Interviewer: The target is a putative nucleotidyltransferase from Thermus thermophilus: MATSLDRDKEAVLRALRPYLEGTGTRLFLFGSFARGEGRQASDLDLALLSPVPLKDLMPLLREALEEAPVVRRVDLVDLAEAEPAFRERVLSEGVLWAEF

The starting nanobody is: EVQLQASGGGLVQAGGSLRLSCAASRSIADMIRLGWYRQAPGKQRELVASIFGGRIILYPDSVKGRFAISRDNAENTVYLQMNSLKPEDTAVYYCNTVDRGKERFWGQGTQVTVSS

Designer: All structures and binding changes here are computed, not measured, and reflect how a prediction model rates each variant's interface.

Interviewer: Numbering each chain sequentially, what does I56->V in the binder's CDR2 do?

Designer: Predicted binding is essentially unchanged. Valine is one carbon smaller, and the model cannot place the nanobody reliably with either residue. The starting design remains the template, the best design so far, on which each mutation is made.

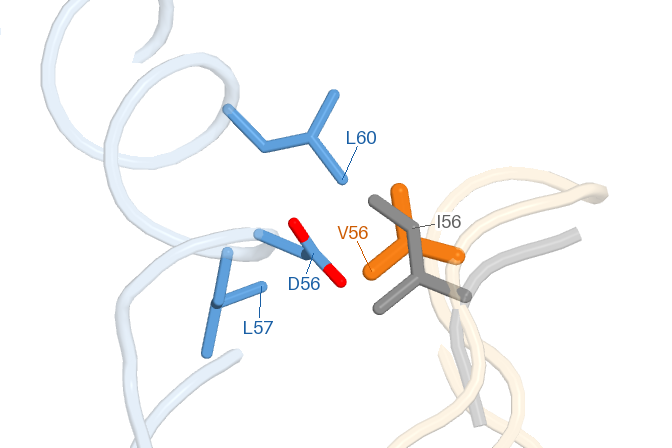
I56->V near target D56, L57 and L60, with the old side chain gray, the new one orange and target residues blue. Dashes in these pictures mark polar contacts in a single prediction; a bond that most other predictions lack is treated as absent in the text.

Interviewer: What about R33->W in CDR1?

Designer: It comes out behind in the prediction. A flexible, charged side chain becomes a bulky aromatic one, but neither version docks convincingly, so no contact can be blamed.

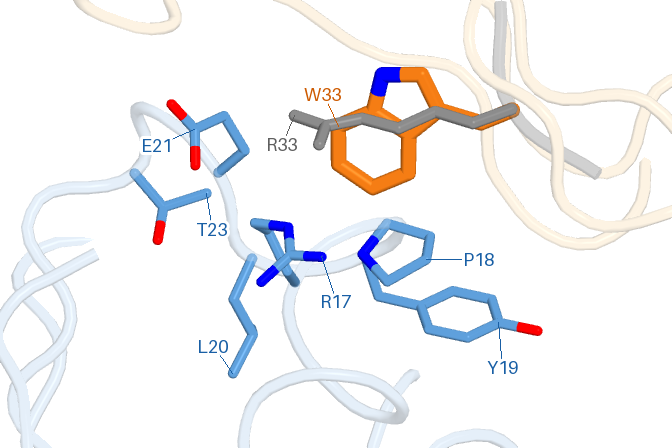
R33->W with target R17 to E21 and T23.

Interviewer: And Y59->H in CDR2?

Designer: The modelled interface deteriorates. The ring becomes smaller and more polar, and the binder's position stays uncertain.

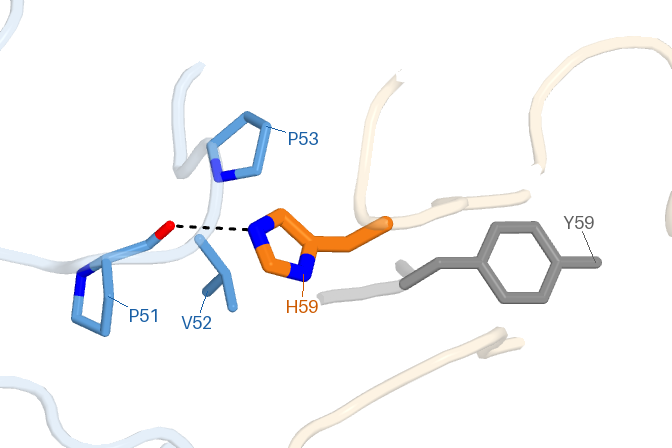
Y59->H with target P51, V52 and P53.

Interviewer: Next door, L58->H?

Designer: This is expected to be a weaker binder. Histidine replaces a hydrophobic side chain with a polar ring, though there is no dependable pose to show why that matters.

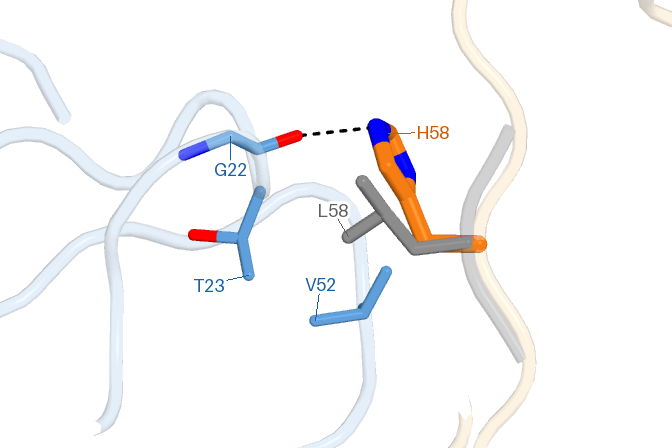
L58->H with target G22, T23 and V52, the old binder laid onto the new pose.

Interviewer: How does I56->W fare?

Designer: Predicted binding is reduced. The much larger hydrophobic surface does not give the nanobody a definite place to sit.

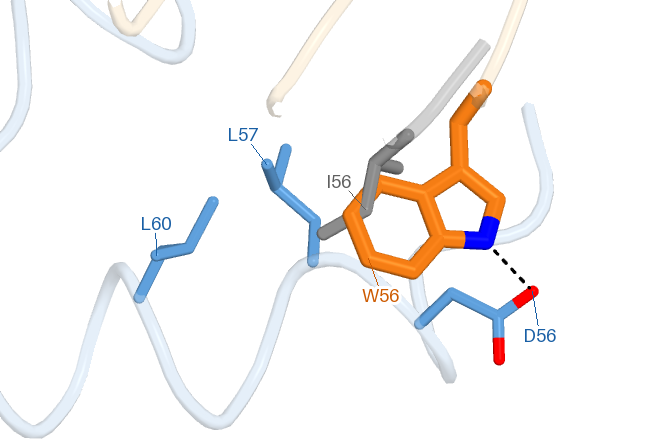
I56->W with target D56, L57 and L60.

Interviewer: And a charge there, I56->R?

Designer: It also falls behind in the prediction, with docking unresolved. Since valine is tolerated and tryptophan and arginine are not, the position may prefer a compact aliphatic residue.

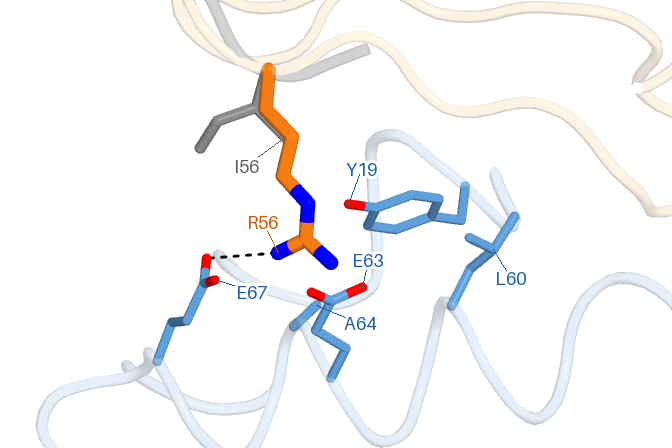
I56->R with target Y19, L60, E63, A64 and E67, the old binder laid onto the new pose.

Interviewer: What does L58->F give?

Designer: A weaker predicted binder, still without a settled pose. Phenylalanine is hydrophobic yet loses as histidine does, so leucine's shape may matter.

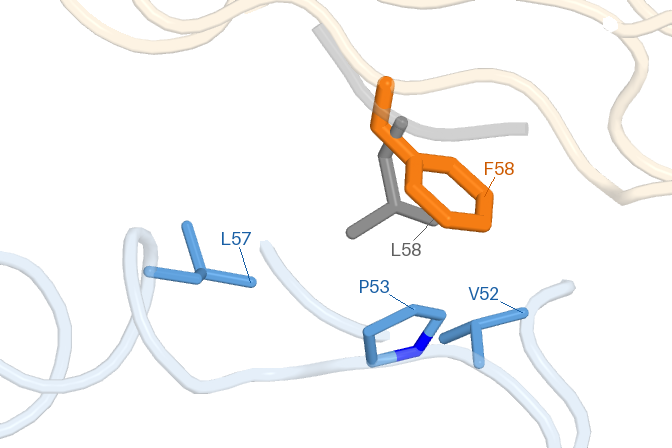
L58->F with target V52, P53 and L57.

Interviewer: What happens with G53->R in CDR2?

Designer: The modelled interface improves, and a credible pose appears. Where glycine had no side chain, R53 lies against target L60 and forms a salt bridge with target E63. Arginine's hydrocarbon stem and positive tip suit a helix that offers a leucine beside an acid, which plausibly anchors the binder. This becomes the template.

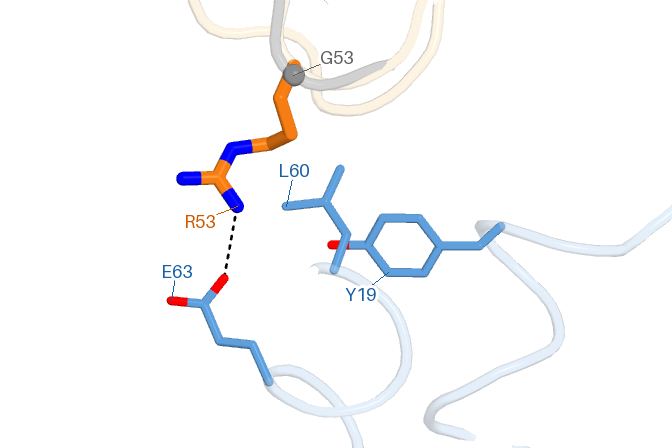
G53->R with target Y19, L60 and E63.

Interviewer: Back in CDR1, R33->Q?

Designer: It comes out ahead in the prediction and is carried forward. R33 was hydrogen bonding to the backbone of target P18, Y19 and E21, whereas Q33 only grazes P18. Other binder residues engage, however: framework Y37 rests on target G22, framework L47 makes a backbone-to-backbone hydrogen bond with G22, and R104 in CDR3 bonds to the backbone of target R17. The shorter side chain may let this whole face settle against the target.

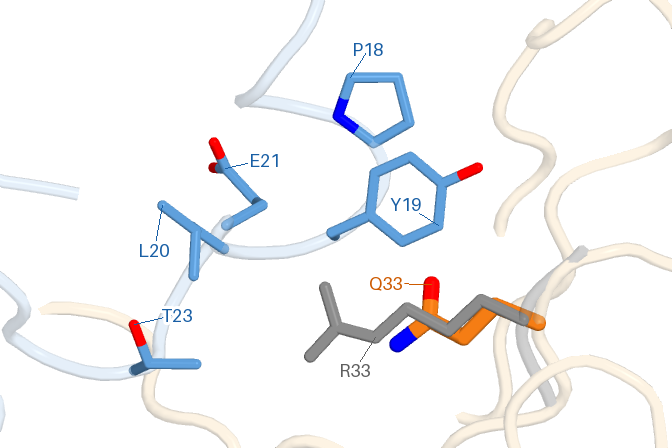
R33->Q with target P18 to E21 and T23.

Interviewer: And F52->S in CDR2?

Designer: Predicted binding is improved, so S52 joins the template. Phenylalanine touched target Y19 and L57, while serine keeps only Y19. Binder I32 shifts from Y19 to P18, and Q33 gains hydrogen bonds to the backbone of both. Meanwhile R53 loses its salt bridge to target E63, and I56 leaves target L60. The new backbone bonds may outweigh those losses.

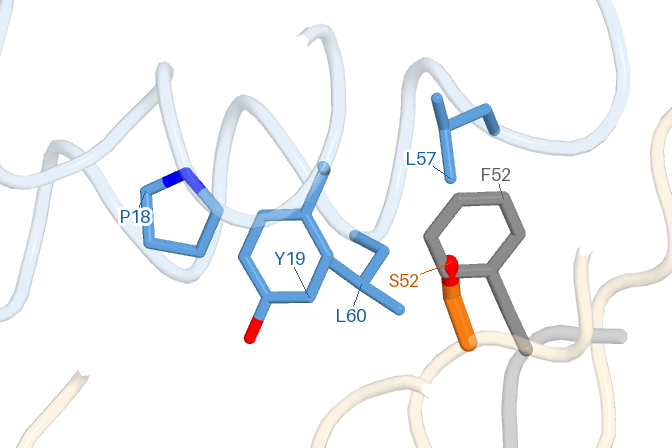
F52->S with target P18, Y19, L57 and L60.

Interviewer: What about R104->V in CDR3?

Designer: The modelled interface deteriorates sharply, and the pose is no longer trustworthy. In the template, R104 hydrogen bonds to the backbone of target P18 and lies along E21. Valine has neither the reach nor a side-chain donor, which suggests that R104 is an anchor.

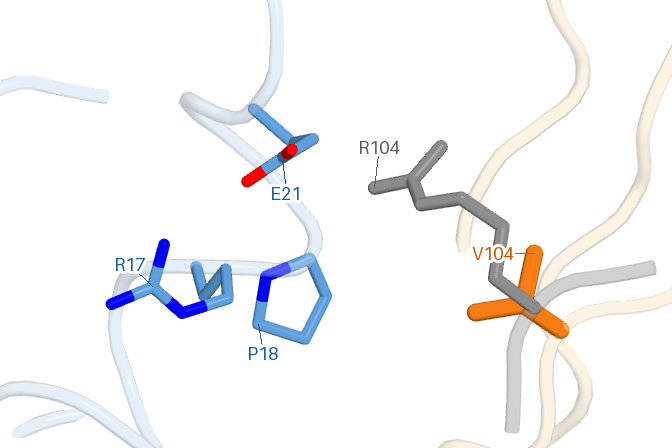
R104->V with target R17, P18 and E21.

Interviewer: How does I56->V behave on this template?

Designer: Predicted binding stays about level. Isoleucine contacts target D56 and L57. Valine keeps both and adds L60, while binder R55 picks up a salt bridge with target E63. The extra contacts bring no clear gain, and I56 stays.

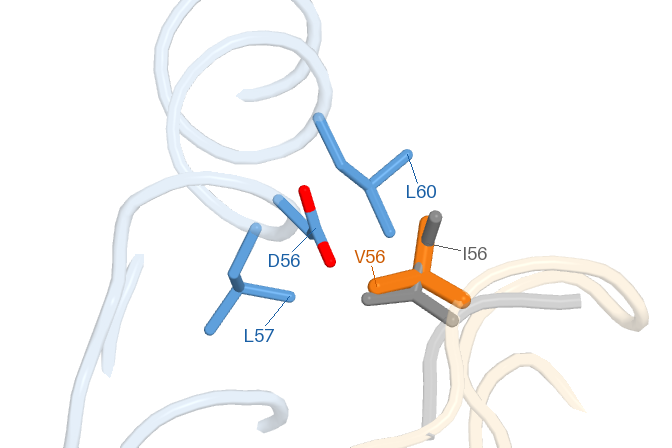
I56->V with target D56, L57 and L60.

Interviewer: And I56->D?

Designer: It is expected to be a far weaker binder, with no reliable docking. Aspartate would put a negative charge beside the target's own D56 and remove the hydrophobic cover from L57. Both effects probably hurt.

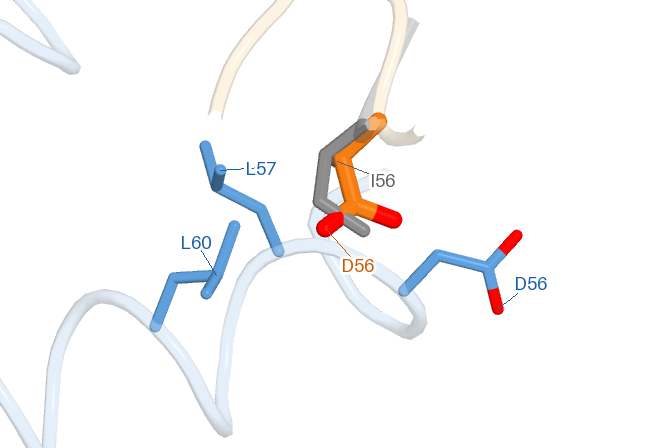
I56->D with target D56, L57 and L60.

Interviewer: What does S52->G do?

Designer: Predicted binding drops steeply and the pose becomes uncertain. Serine sits against target Y19. Glycine removes that side chain and makes the loop more flexible, and either change could be responsible.

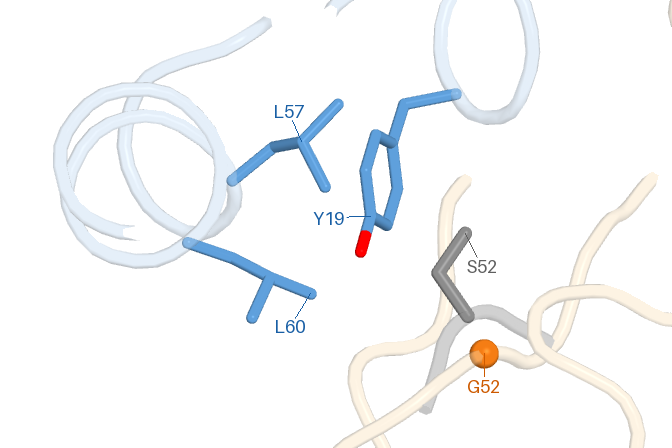
S52->G with target Y19, L57 and L60.

Interviewer: Then I32->T in CDR1?

Designer: It comes out far behind in the prediction, without a dependable pose. I32 rests on the ring of target P18, a nonpolar surface that the smaller, more polar threonine probably covers poorly.

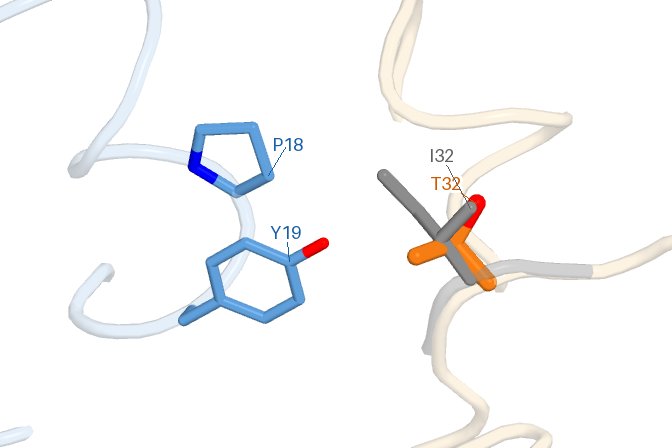
I32->T with target P18 and Y19, the variant laid onto the earlier design's pose.

Interviewer: And G101->L in CDR3?

Designer: The modelled interface is much the same. Both residues merely brush target R14, so the added bulk seems to find little to pack against. The template keeps glycine.

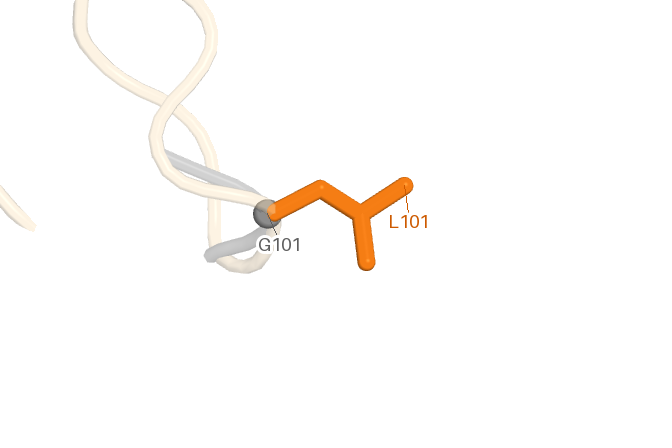
G101->L, with no target residue close enough to be drawn.

Interviewer: What about S52->Y?

Designer: Predicted binding holds steady, and serine stays. Tyrosine keeps the contact with target Y19, bonds to its backbone and reaches L57. Much of the phenylalanine arrangement returns: binder I32 moves from P18 to Y19, R53 pairs with E63, I56 touches L60, and Q33 loses both backbone bonds. Since tyrosine matches serine while phenylalanine trails it, small size cannot be the whole explanation. Tyrosine's extra hydrogen bond may compensate for those Q33 gives up.

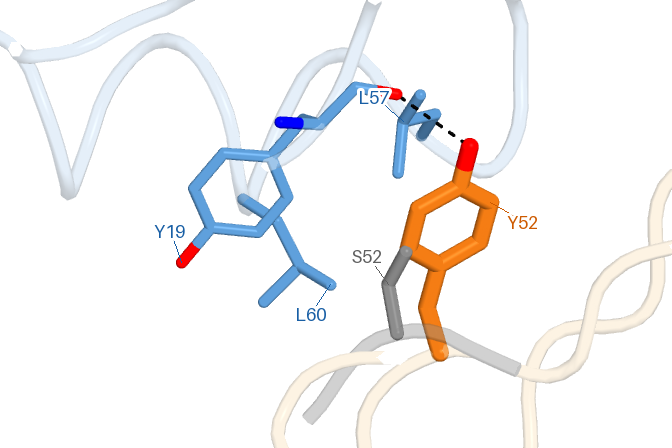
S52->Y with target Y19, L57 and L60.

Interviewer: How does R53->K compare?

Designer: It roughly ties in the prediction. Lysine lies against target Y19 and L60 just as arginine does, so a long, positive side chain of either kind appears to serve. R53 is retained.

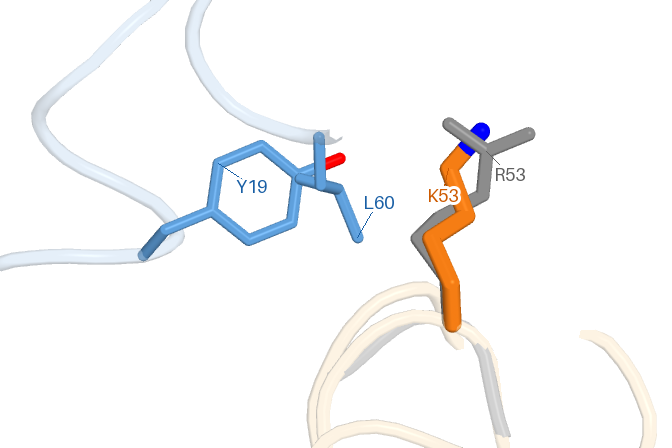
R53->K with target Y19 and L60.

Interviewer: And R55->D in CDR2?

Designer: This is expected to be a stronger binder, and it becomes the template. Neither residue has a lasting contact with the target. Binder I56 gains target L60, and R53 stops packing against Y19. The charge reversal may adjust the loop, but the contacts do not really explain the gain.

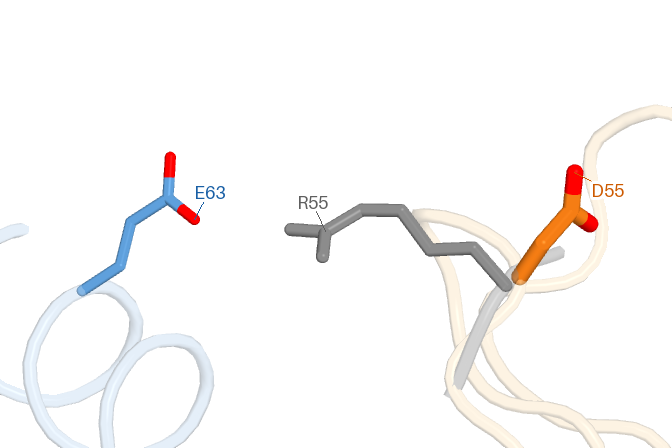
R55->D with target E63.

Interviewer: Which design is best overall?

Designer: That one, carrying R33->Q, F52->S, G53->R and R55->D. It comes out far ahead of the start in the prediction, though confidence in its interface is only moderate. Its sequence is: EVQLQASGGGLVQAGGSLRLSCAASRSIADMIQLGWYRQAPGKQRELVASISRGDIILYPDSVKGRFAISRDNAENTVYLQMNSLKPEDTAVYYCNTVDRGKERFWGQGTQVTVSS

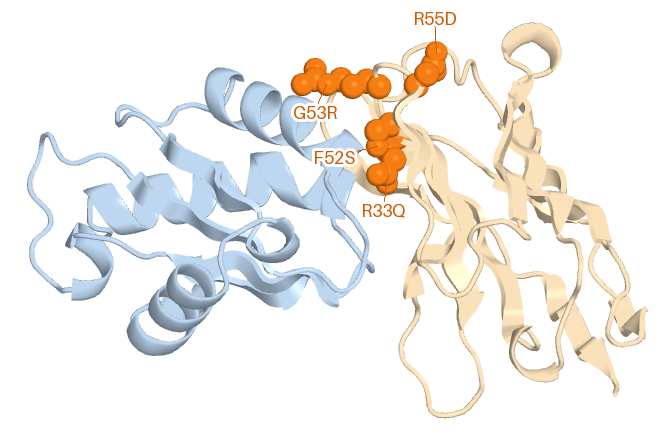
The whole final complex, target pale blue and binder pale orange, with side chains that differ from the start as orange spheres.

Interviewer: What does this target want from a binder?

Designer: The predictions favor gripping two neighboring patches. The first is target P18 to T23, where a helix runs into a loop. Binder I32 supplies hydrophobic cover for P18 and Y19, and K102 also lies against P18. Q33 and the long R104 hydrogen bond to P18's backbone, while framework Y37 and L47 bond to the backbone of E21 and G22.

The second is the helix bearing target L57 and L60. It suits compact aliphatic binder residues: isoleucine or valine at 56, and leucine at 58, which also touches target V52. Binder position 53 favors arginine or lysine, and in the final model R53 lies on L60, hydrogen bonds to Y19 and pairs with target E67. Serine or tyrosine suits binder position 52, and aspartate beats arginine at 55 for unclear reasons.

The predictions argue against threonine at binder position 32, glycine at 52, aspartate at 56 and valine at 104. Less firmly, because those variants never dock reliably, they also disfavor tryptophan at 33 or 56, arginine at 56, rings at 58 and histidine at 59.